Researcher: The target is the fused DSP-PTPase phosphatase/NAD kinase-like protein from Kordiimonas sp.: MKWLLVICAVLFTANASLAQQSLPPLEVPNVRQPAPNLITGGHPTRSDLEALKDTGVTTLINLQGLEESSLDEAAIADELGLRYIALPVTSRNDLTFENAEKLDAALKLAEGPTFLHCASGNRVGALMALRAFHVQKMSPSEAMKVGAEAGLTSLTSTVDELISNAREEK

The starting antibody Fv, numbered sequentially along each chain, is: VH: EVQLVESGGGLVQPGGSLRLSCAASGFTFTRYYMHWVRQAPGKGLEWVGWIDPKNGDTDYADSVKGRFTISADTSKNTAYLQMNSLRAEDTAVYYCARSLRGQFDFHYWGQGTLVTVSS VL: DIQMTQSPSSLSASVGDRVTITCRASQDIDRGLAWYQQKPGKAPKLLIYSAILHNSGVPSRFSGSGSGTDFTLTISSLQPEDFATYYCQQYYSSRSTFGQGTKVEIK

Predicted structure:
């Protein structure tokens, strides 16, 4: 009885996510798909945003600062009818558990396939690791794996230090 | 640049009618909901109603239901508030606001138009 | 409809003060709450949406917190331009409702 109900719930959940089955050809650096409804990477072109919309993306989350790109992504999102969430993470001081909570709120607000990006994808991976540790209560090693799957590379030691410091404070 | 410009406010007698307009520019009109929010002098904000311009779906606050009608002309990128059977308590500044389809937080607002219902 | 109770209705404060405004929903609204700032003769401006997310260009001294039924807007160090009326709005349902407002006045 309970196993059959679980199977039915899983099937309904899987059907809800079918709009995002494969990635289109993109010029996005460091593109990853760590979850069925989540695409991560670096800065997009206008052509990338149009392709992402055509594959069913409904939400953009941009970790870049206002002056970090010449692309007016907010205006393009308005043209395309996409939800646009700005969550600037412009320096190592912005890699915080508070911003991980904001990322979690943004991801939960997204009611469909989401593109989460920065310049290279590295800050995306960093904040995803912090979210995994702080919000999702994963172990440090599991959180770092989540970060790596979402594009964490050069900020690995920074994130490891932040997580280690939080554990010392309990 | 997103812009919302209300017009059509003025003085009207109780029981009268008035039509407000909200001219929209800088975005694809049918991809968003349009809302009316009002504010009586010295009072707080009150949601009046919304329209989905793509399909014409609407909803209204109980205080105005049956008296007010929201419509949209997608060829003019304009939403309308038709107000009938006006009462003194309908005296307010009327704002239009925009949200994403299926969302109801208001990232963009017009500057408002004053409606005064008085003898 | 969902009722929003905002507290206090007014407060007096000085530049540099930490100001806290609360909003209570009559039922669980998850994070479907926004905060607006309004100055006399002007349209409201969105400050915070989804209870904790900043609208573009909003200074970091503004912060939102809470989920469920109890929500807080905090101004960590009040500035001269922050004297205004603040409203919460639930948008968990399509029939949105506002708190009655909190007027922040200079002491």

Modeller: Every structure and binding outcome here is a computed prediction, not a measurement.

Researcher: What does VL S96V do?

Modeller: VL Ser96 has no steady contact with the target. The variant is about as likely to bind as the start, by the model. Valine makes no lasting contact either, which probably explains why. The start remains the baseline.

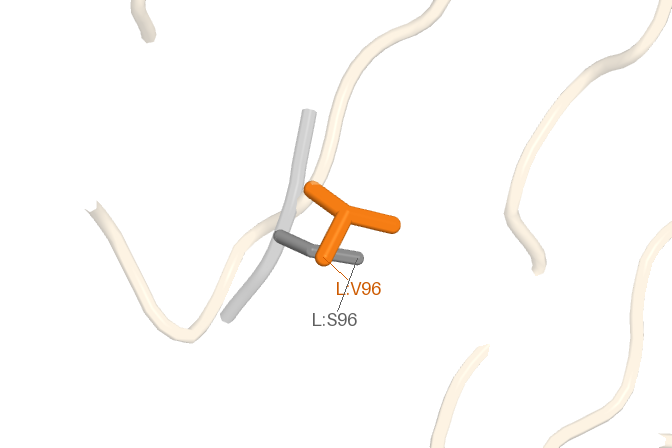
VL S96V, with the old side chain gray and the new one orange; target residues, blue in close-ups, are too distant to appear here. Dashes in these pictures mark polar contacts in a single prediction; the description keeps to bonds found in a majority of the models.

Researcher: And VH Y108F with VL I52S?

Modeller: VH Tyr108 grazes target Asp78, while VL Ile52 packs against target Lys102 and Ala105. This variant is expected to be a weaker binder and is dropped. It cannot be placed reliably on the target. Serine may give up useful nonpolar packing, but either swap could be responsible.

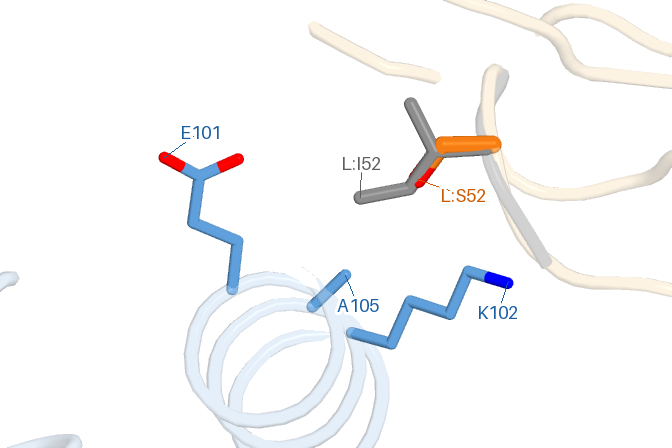
VL I52S, overlaid on the baseline pose, with target Glu101, Lys102 and Ala105.

Researcher: What about VH L100S with VL I52L?

Modeller: VH Leu100 rests against target Arg83, and VL Ile52 against the helix bearing target Lys102 and Ala105. By the model, the variant is less likely to bind, so the baseline stays. Its pose is uncertain. Shrinking one hydrophobic side chain and rebranching the other might loosen either patch.

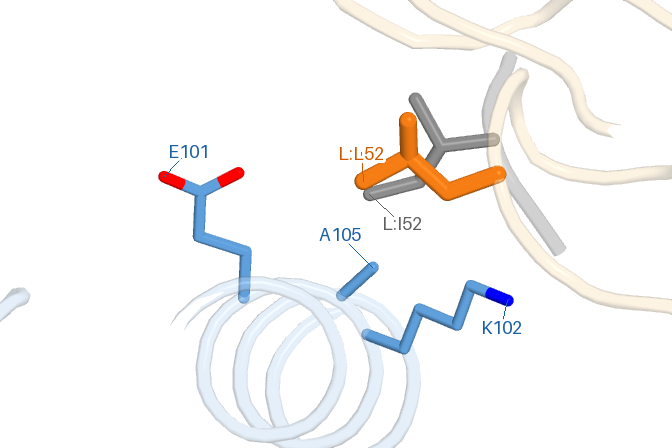
VL I52L beside target Glu101, Lys102 and Ala105.

Researcher: How does VH R31F/H107Q fare?

Modeller: VH Arg31, in CDR-H1, hydrogen-bonds to the backbone of target Glu79 and Leu80 and packs against Leu80 and Gly81, but lies near the target's positive Lys53. VH His107 has no stable contact. The variant is expected to be a stronger binder and becomes the baseline.

VH Phe31 keeps the packing without the hydrogen bonds, and VH Gln107 still has no steady partner. Relief of charge repulsion is a plausible reason, though neither swap is tested alone.

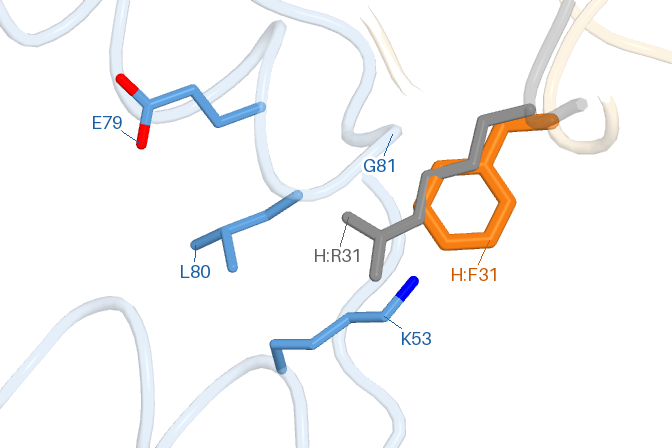
VH R31F beside target Lys53, Glu79, Leu80 and Gly81.

Researcher: What happens with VH Y32N/L100E?

Modeller: In this baseline, VH Tyr32 hydrogen-bonds to both the backbone and side chain of target Asp78, and VH Leu100 lies against target Gly81 and Arg83. Binding is far less likely, by the model, and neither swap is kept. No dependable pose emerges. Asparagine may be too short to make tyrosine's bonds, and glutamate may replace leucine's packing poorly, even near an arginine.

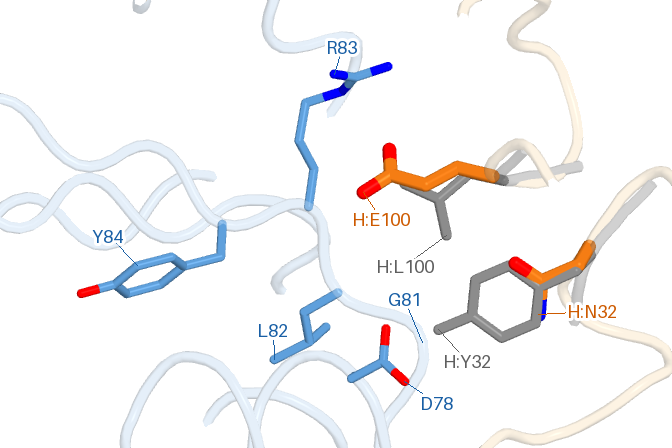
VH Y32N/L100E, overlaid on the baseline pose, with target Asp78, Gly81, Leu82, Arg83 and Tyr84.

Researcher: And VL I52V/S56N?

Modeller: Both sit in CDR-L2, where Ile52 meets target Lys102 and Ala105, and Ser56 brushes target Tyr84 and Ala86. A much weaker binder is expected, so the baseline holds. Valine's shorter reach could matter, but with no trustworthy pose and paired swaps, the cause stays open.

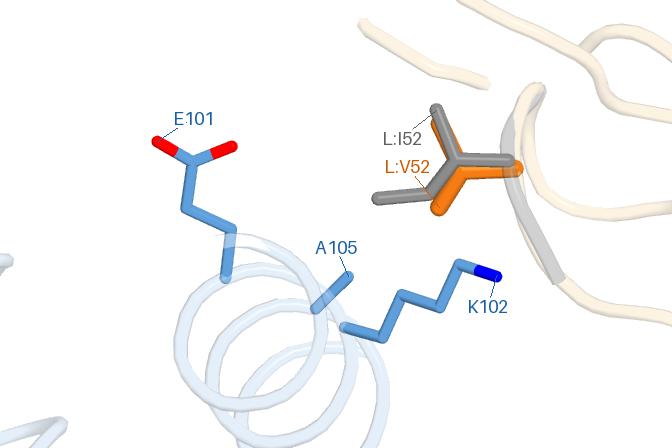
VL I52V, overlaid on the baseline pose, with target Glu101, Lys102 and Ala105.

Researcher: What about VL R31K/I52W?

Modeller: VL Arg31 only skims target Glu101 and Ala105, on the helix where VL Ile52 packs. The model makes this variant far less likely to bind, and it is set aside. Its placement is unresolved. Tryptophan may be too bulky against that helix, although the lysine could contribute.

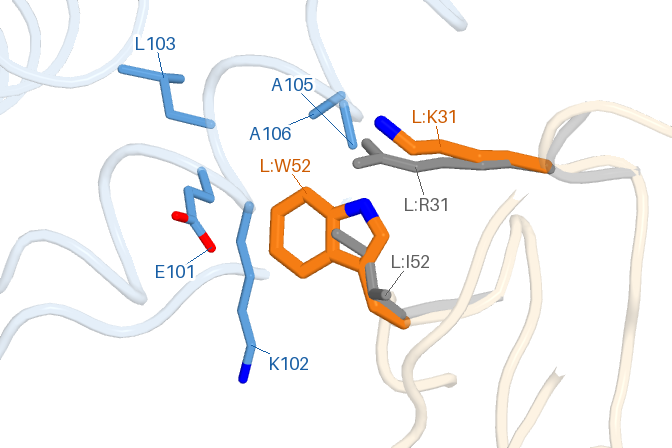
VL R31K/I52W, overlaid on the baseline pose, with target Glu101, Lys102, Leu103, Ala105 and Ala106.

Researcher: What comes of VH F31V with VL L53F?

Modeller: VH Phe31 covers target Leu80 and Gly81, while VL Leu53 sits against target Lys102 and Ala106. The variant is expected to be a much weaker binder, leaving the baseline unchanged. There is no reliable pose to inspect. Valine might offer too little surface, phenylalanine might crowd the helix, or both.

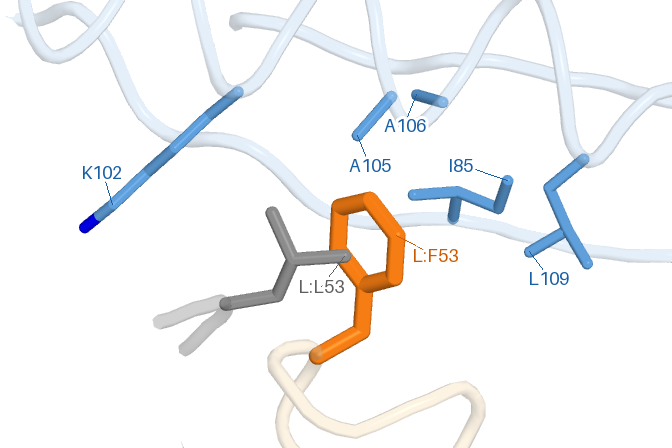
VL L53F beside target Ile85, Lys102, Ala105, Ala106 and Leu109.

Researcher: And VH F31K alone?

Modeller: This replaces the same ring on target Leu80 and Gly81. By the model, the variant is far less likely to bind, so phenylalanine stays. The complex is too uncertain to show new contacts. Lysine probably restores the repulsion with target Lys53. The starting arginine was positive too, but its backbone hydrogen bonds may have compensated.

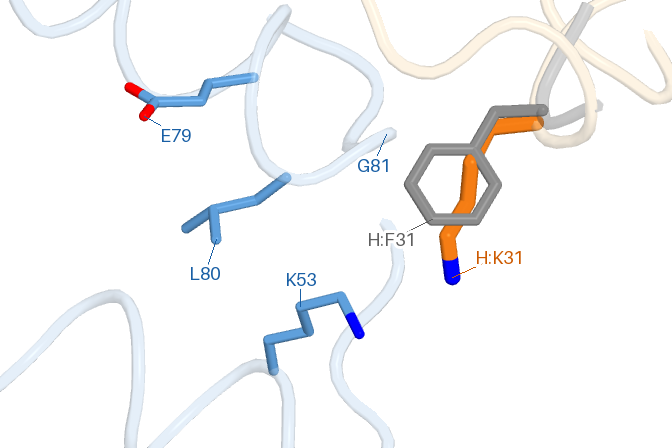
VH F31K beside target Lys53, Glu79, Leu80 and Gly81.

Researcher: What does VH Q103R do?

Modeller: VH Gln103, in CDR-H3, hydrogen-bonds to target Arg83. A weaker binder is expected, and the swap is not kept. The arginine lies against target Leu109 instead. VH Phe104 gains packing with target Trp3, VH Tyr108 takes over from VH Tyr32 in bonding to the side chain of target Asp78, and VH Leu100 leaves target Gly81. The lost contacts seem to outweigh the new ones.

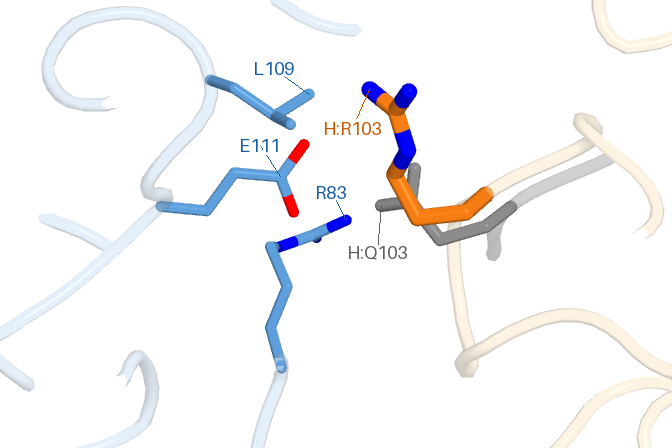
VH Q103R beside target Arg83, Leu109 and Glu111.

Researcher: How about VH D105N?

Modeller: VH Asp105 forms a salt bridge with target Arg83. The variant is much less likely to bind, by the model, so aspartate is retained. No convincing pose is found. Asparagine has nearly the same size but no charge, which suggests that the charge pairing is important.

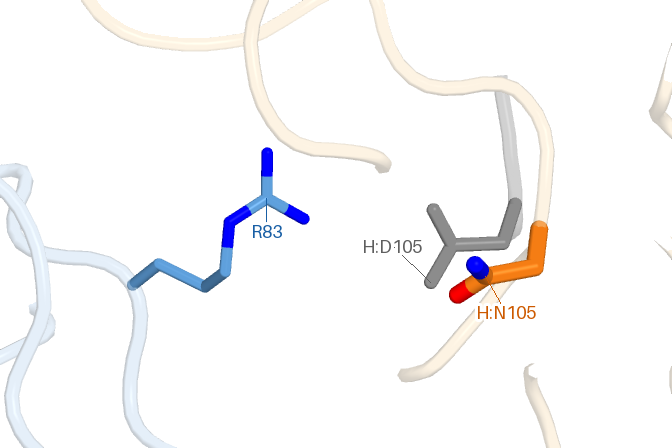
VH D105N beside target Arg83.

Researcher: And VL H54Q?

Modeller: VL His54, in CDR-L2, lightly touches target Ala86 and Lys102. This variant is expected to be a much stronger binder and becomes the baseline. The glutamine merely grazes target Ala86, but the framework residue VL Tyr49 gains packing against target Arg83 and Ile85. The benefit may therefore be indirect, with the tyrosine settling onto the target's strand.

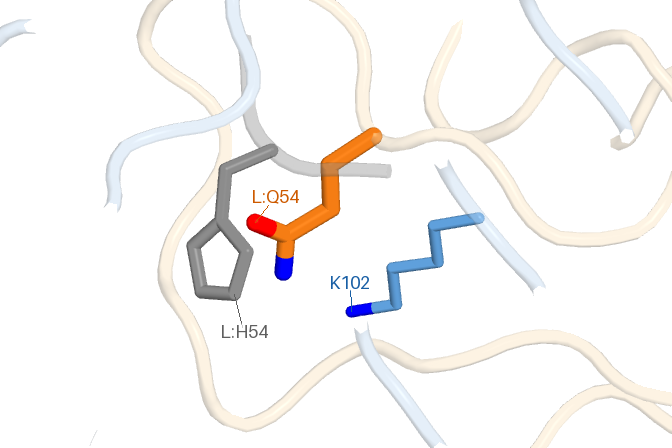
VL H54Q beside target Lys102.

Researcher: What about VL Y91F?

Modeller: VL Tyr91, in CDR-L3, has no persistent target contact. Binding becomes more likely, by the model, and the swap joins the baseline. Phenylalanine just reaches target Leu109. Losing the hydroxyl may suit that nonpolar neighbor, but so faint a contact explains little.

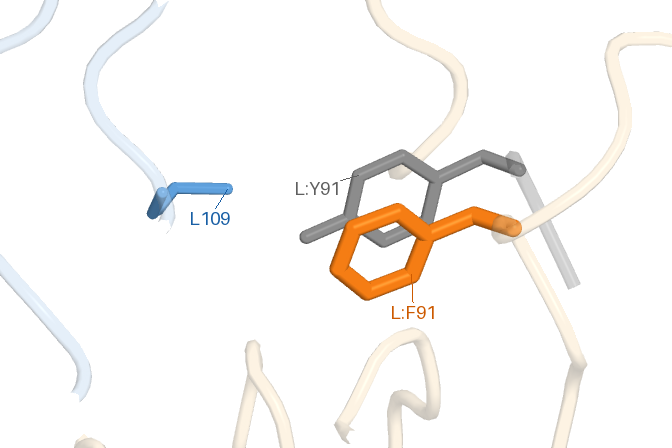
VL Y91F beside target Leu109.

Researcher: What does VH Q103R do on this baseline?

Modeller: VH Gln103 still hydrogen-bonds to target Arg83. Here the variant is expected to be a far weaker binder and is dropped. The arginine packs against target Glu111 and forms a salt bridge with it, but brings positive charge close to target Arg83.

VH Thr28 gains a hydrogen bond to the backbone of target Glu79. VH Tyr32 gains packing with target Gly81 but loses its bond to the side chain of target Asp78, and VL Tyr49 comes off target Arg83. Repulsion and lost contacts probably cost more than the gains return.

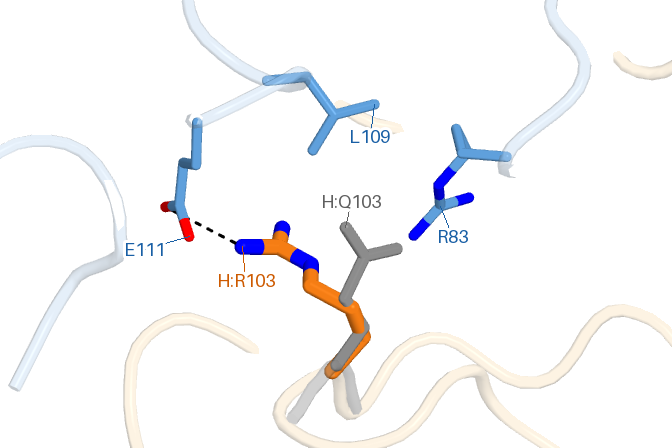
VH Q103R with target Arg83, Leu109 and Glu111.

Researcher: Which design is best overall?

Modeller: The one carrying VH R31F/H107Q and VL H54Q/Y91F. It has a confidently predicted interface and is expected to be a much stronger binder than the start: VH: EVQLVESGGGLVQPGGSLRLSCAASGFTFTFYYMHWVRQAPGKGLEWVGWIDPKNGDTDYADSVKGRFTISADTSKNTAYLQMNSLRAEDTAVYYCARSLRGQFDFQYWGQGTLVTVSS VL: DIQMTQSPSSLSASVGDRVTITCRASQDIDRGLAWYQQKPGKAPKLLIYSAILQNSGVPSRFSGSGSGTDFTLTISSLQPEDFATYYCQQFYSSRSTFGQGTKVEIK

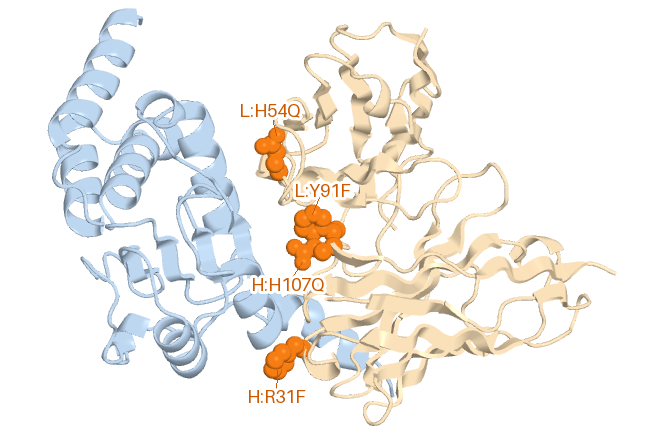
The final complex, with the target pale blue, the binder pale orange and side chains that differ from the start as orange spheres.

Researcher: What does this target want from a binder?

Modeller: The predictions favor surrounding target Arg83 with a negative charge from VH Asp105, a neutral hydrogen-bonding partner in VH Gln103, and packing from VH Leu100 and VL Tyr49. Target Asp78 takes a salt bridge from VH Arg98 and hydrogen bonds from VH Tyr32, while target Leu80 and Gly81 suit the aromatic VH Phe31.

Against the target helix at Lys102, Ala105 and Ala106, the medium-sized aliphatic VL Ile52 and Leu53 appear preferred, though they change only alongside other swaps. At the margins, the predictions favor VL Gln54 and Phe91. They argue against neutralizing VH Asp105, or placing positive side chains at VH positions 31 and 103, near the target's Lys53 and Arg83.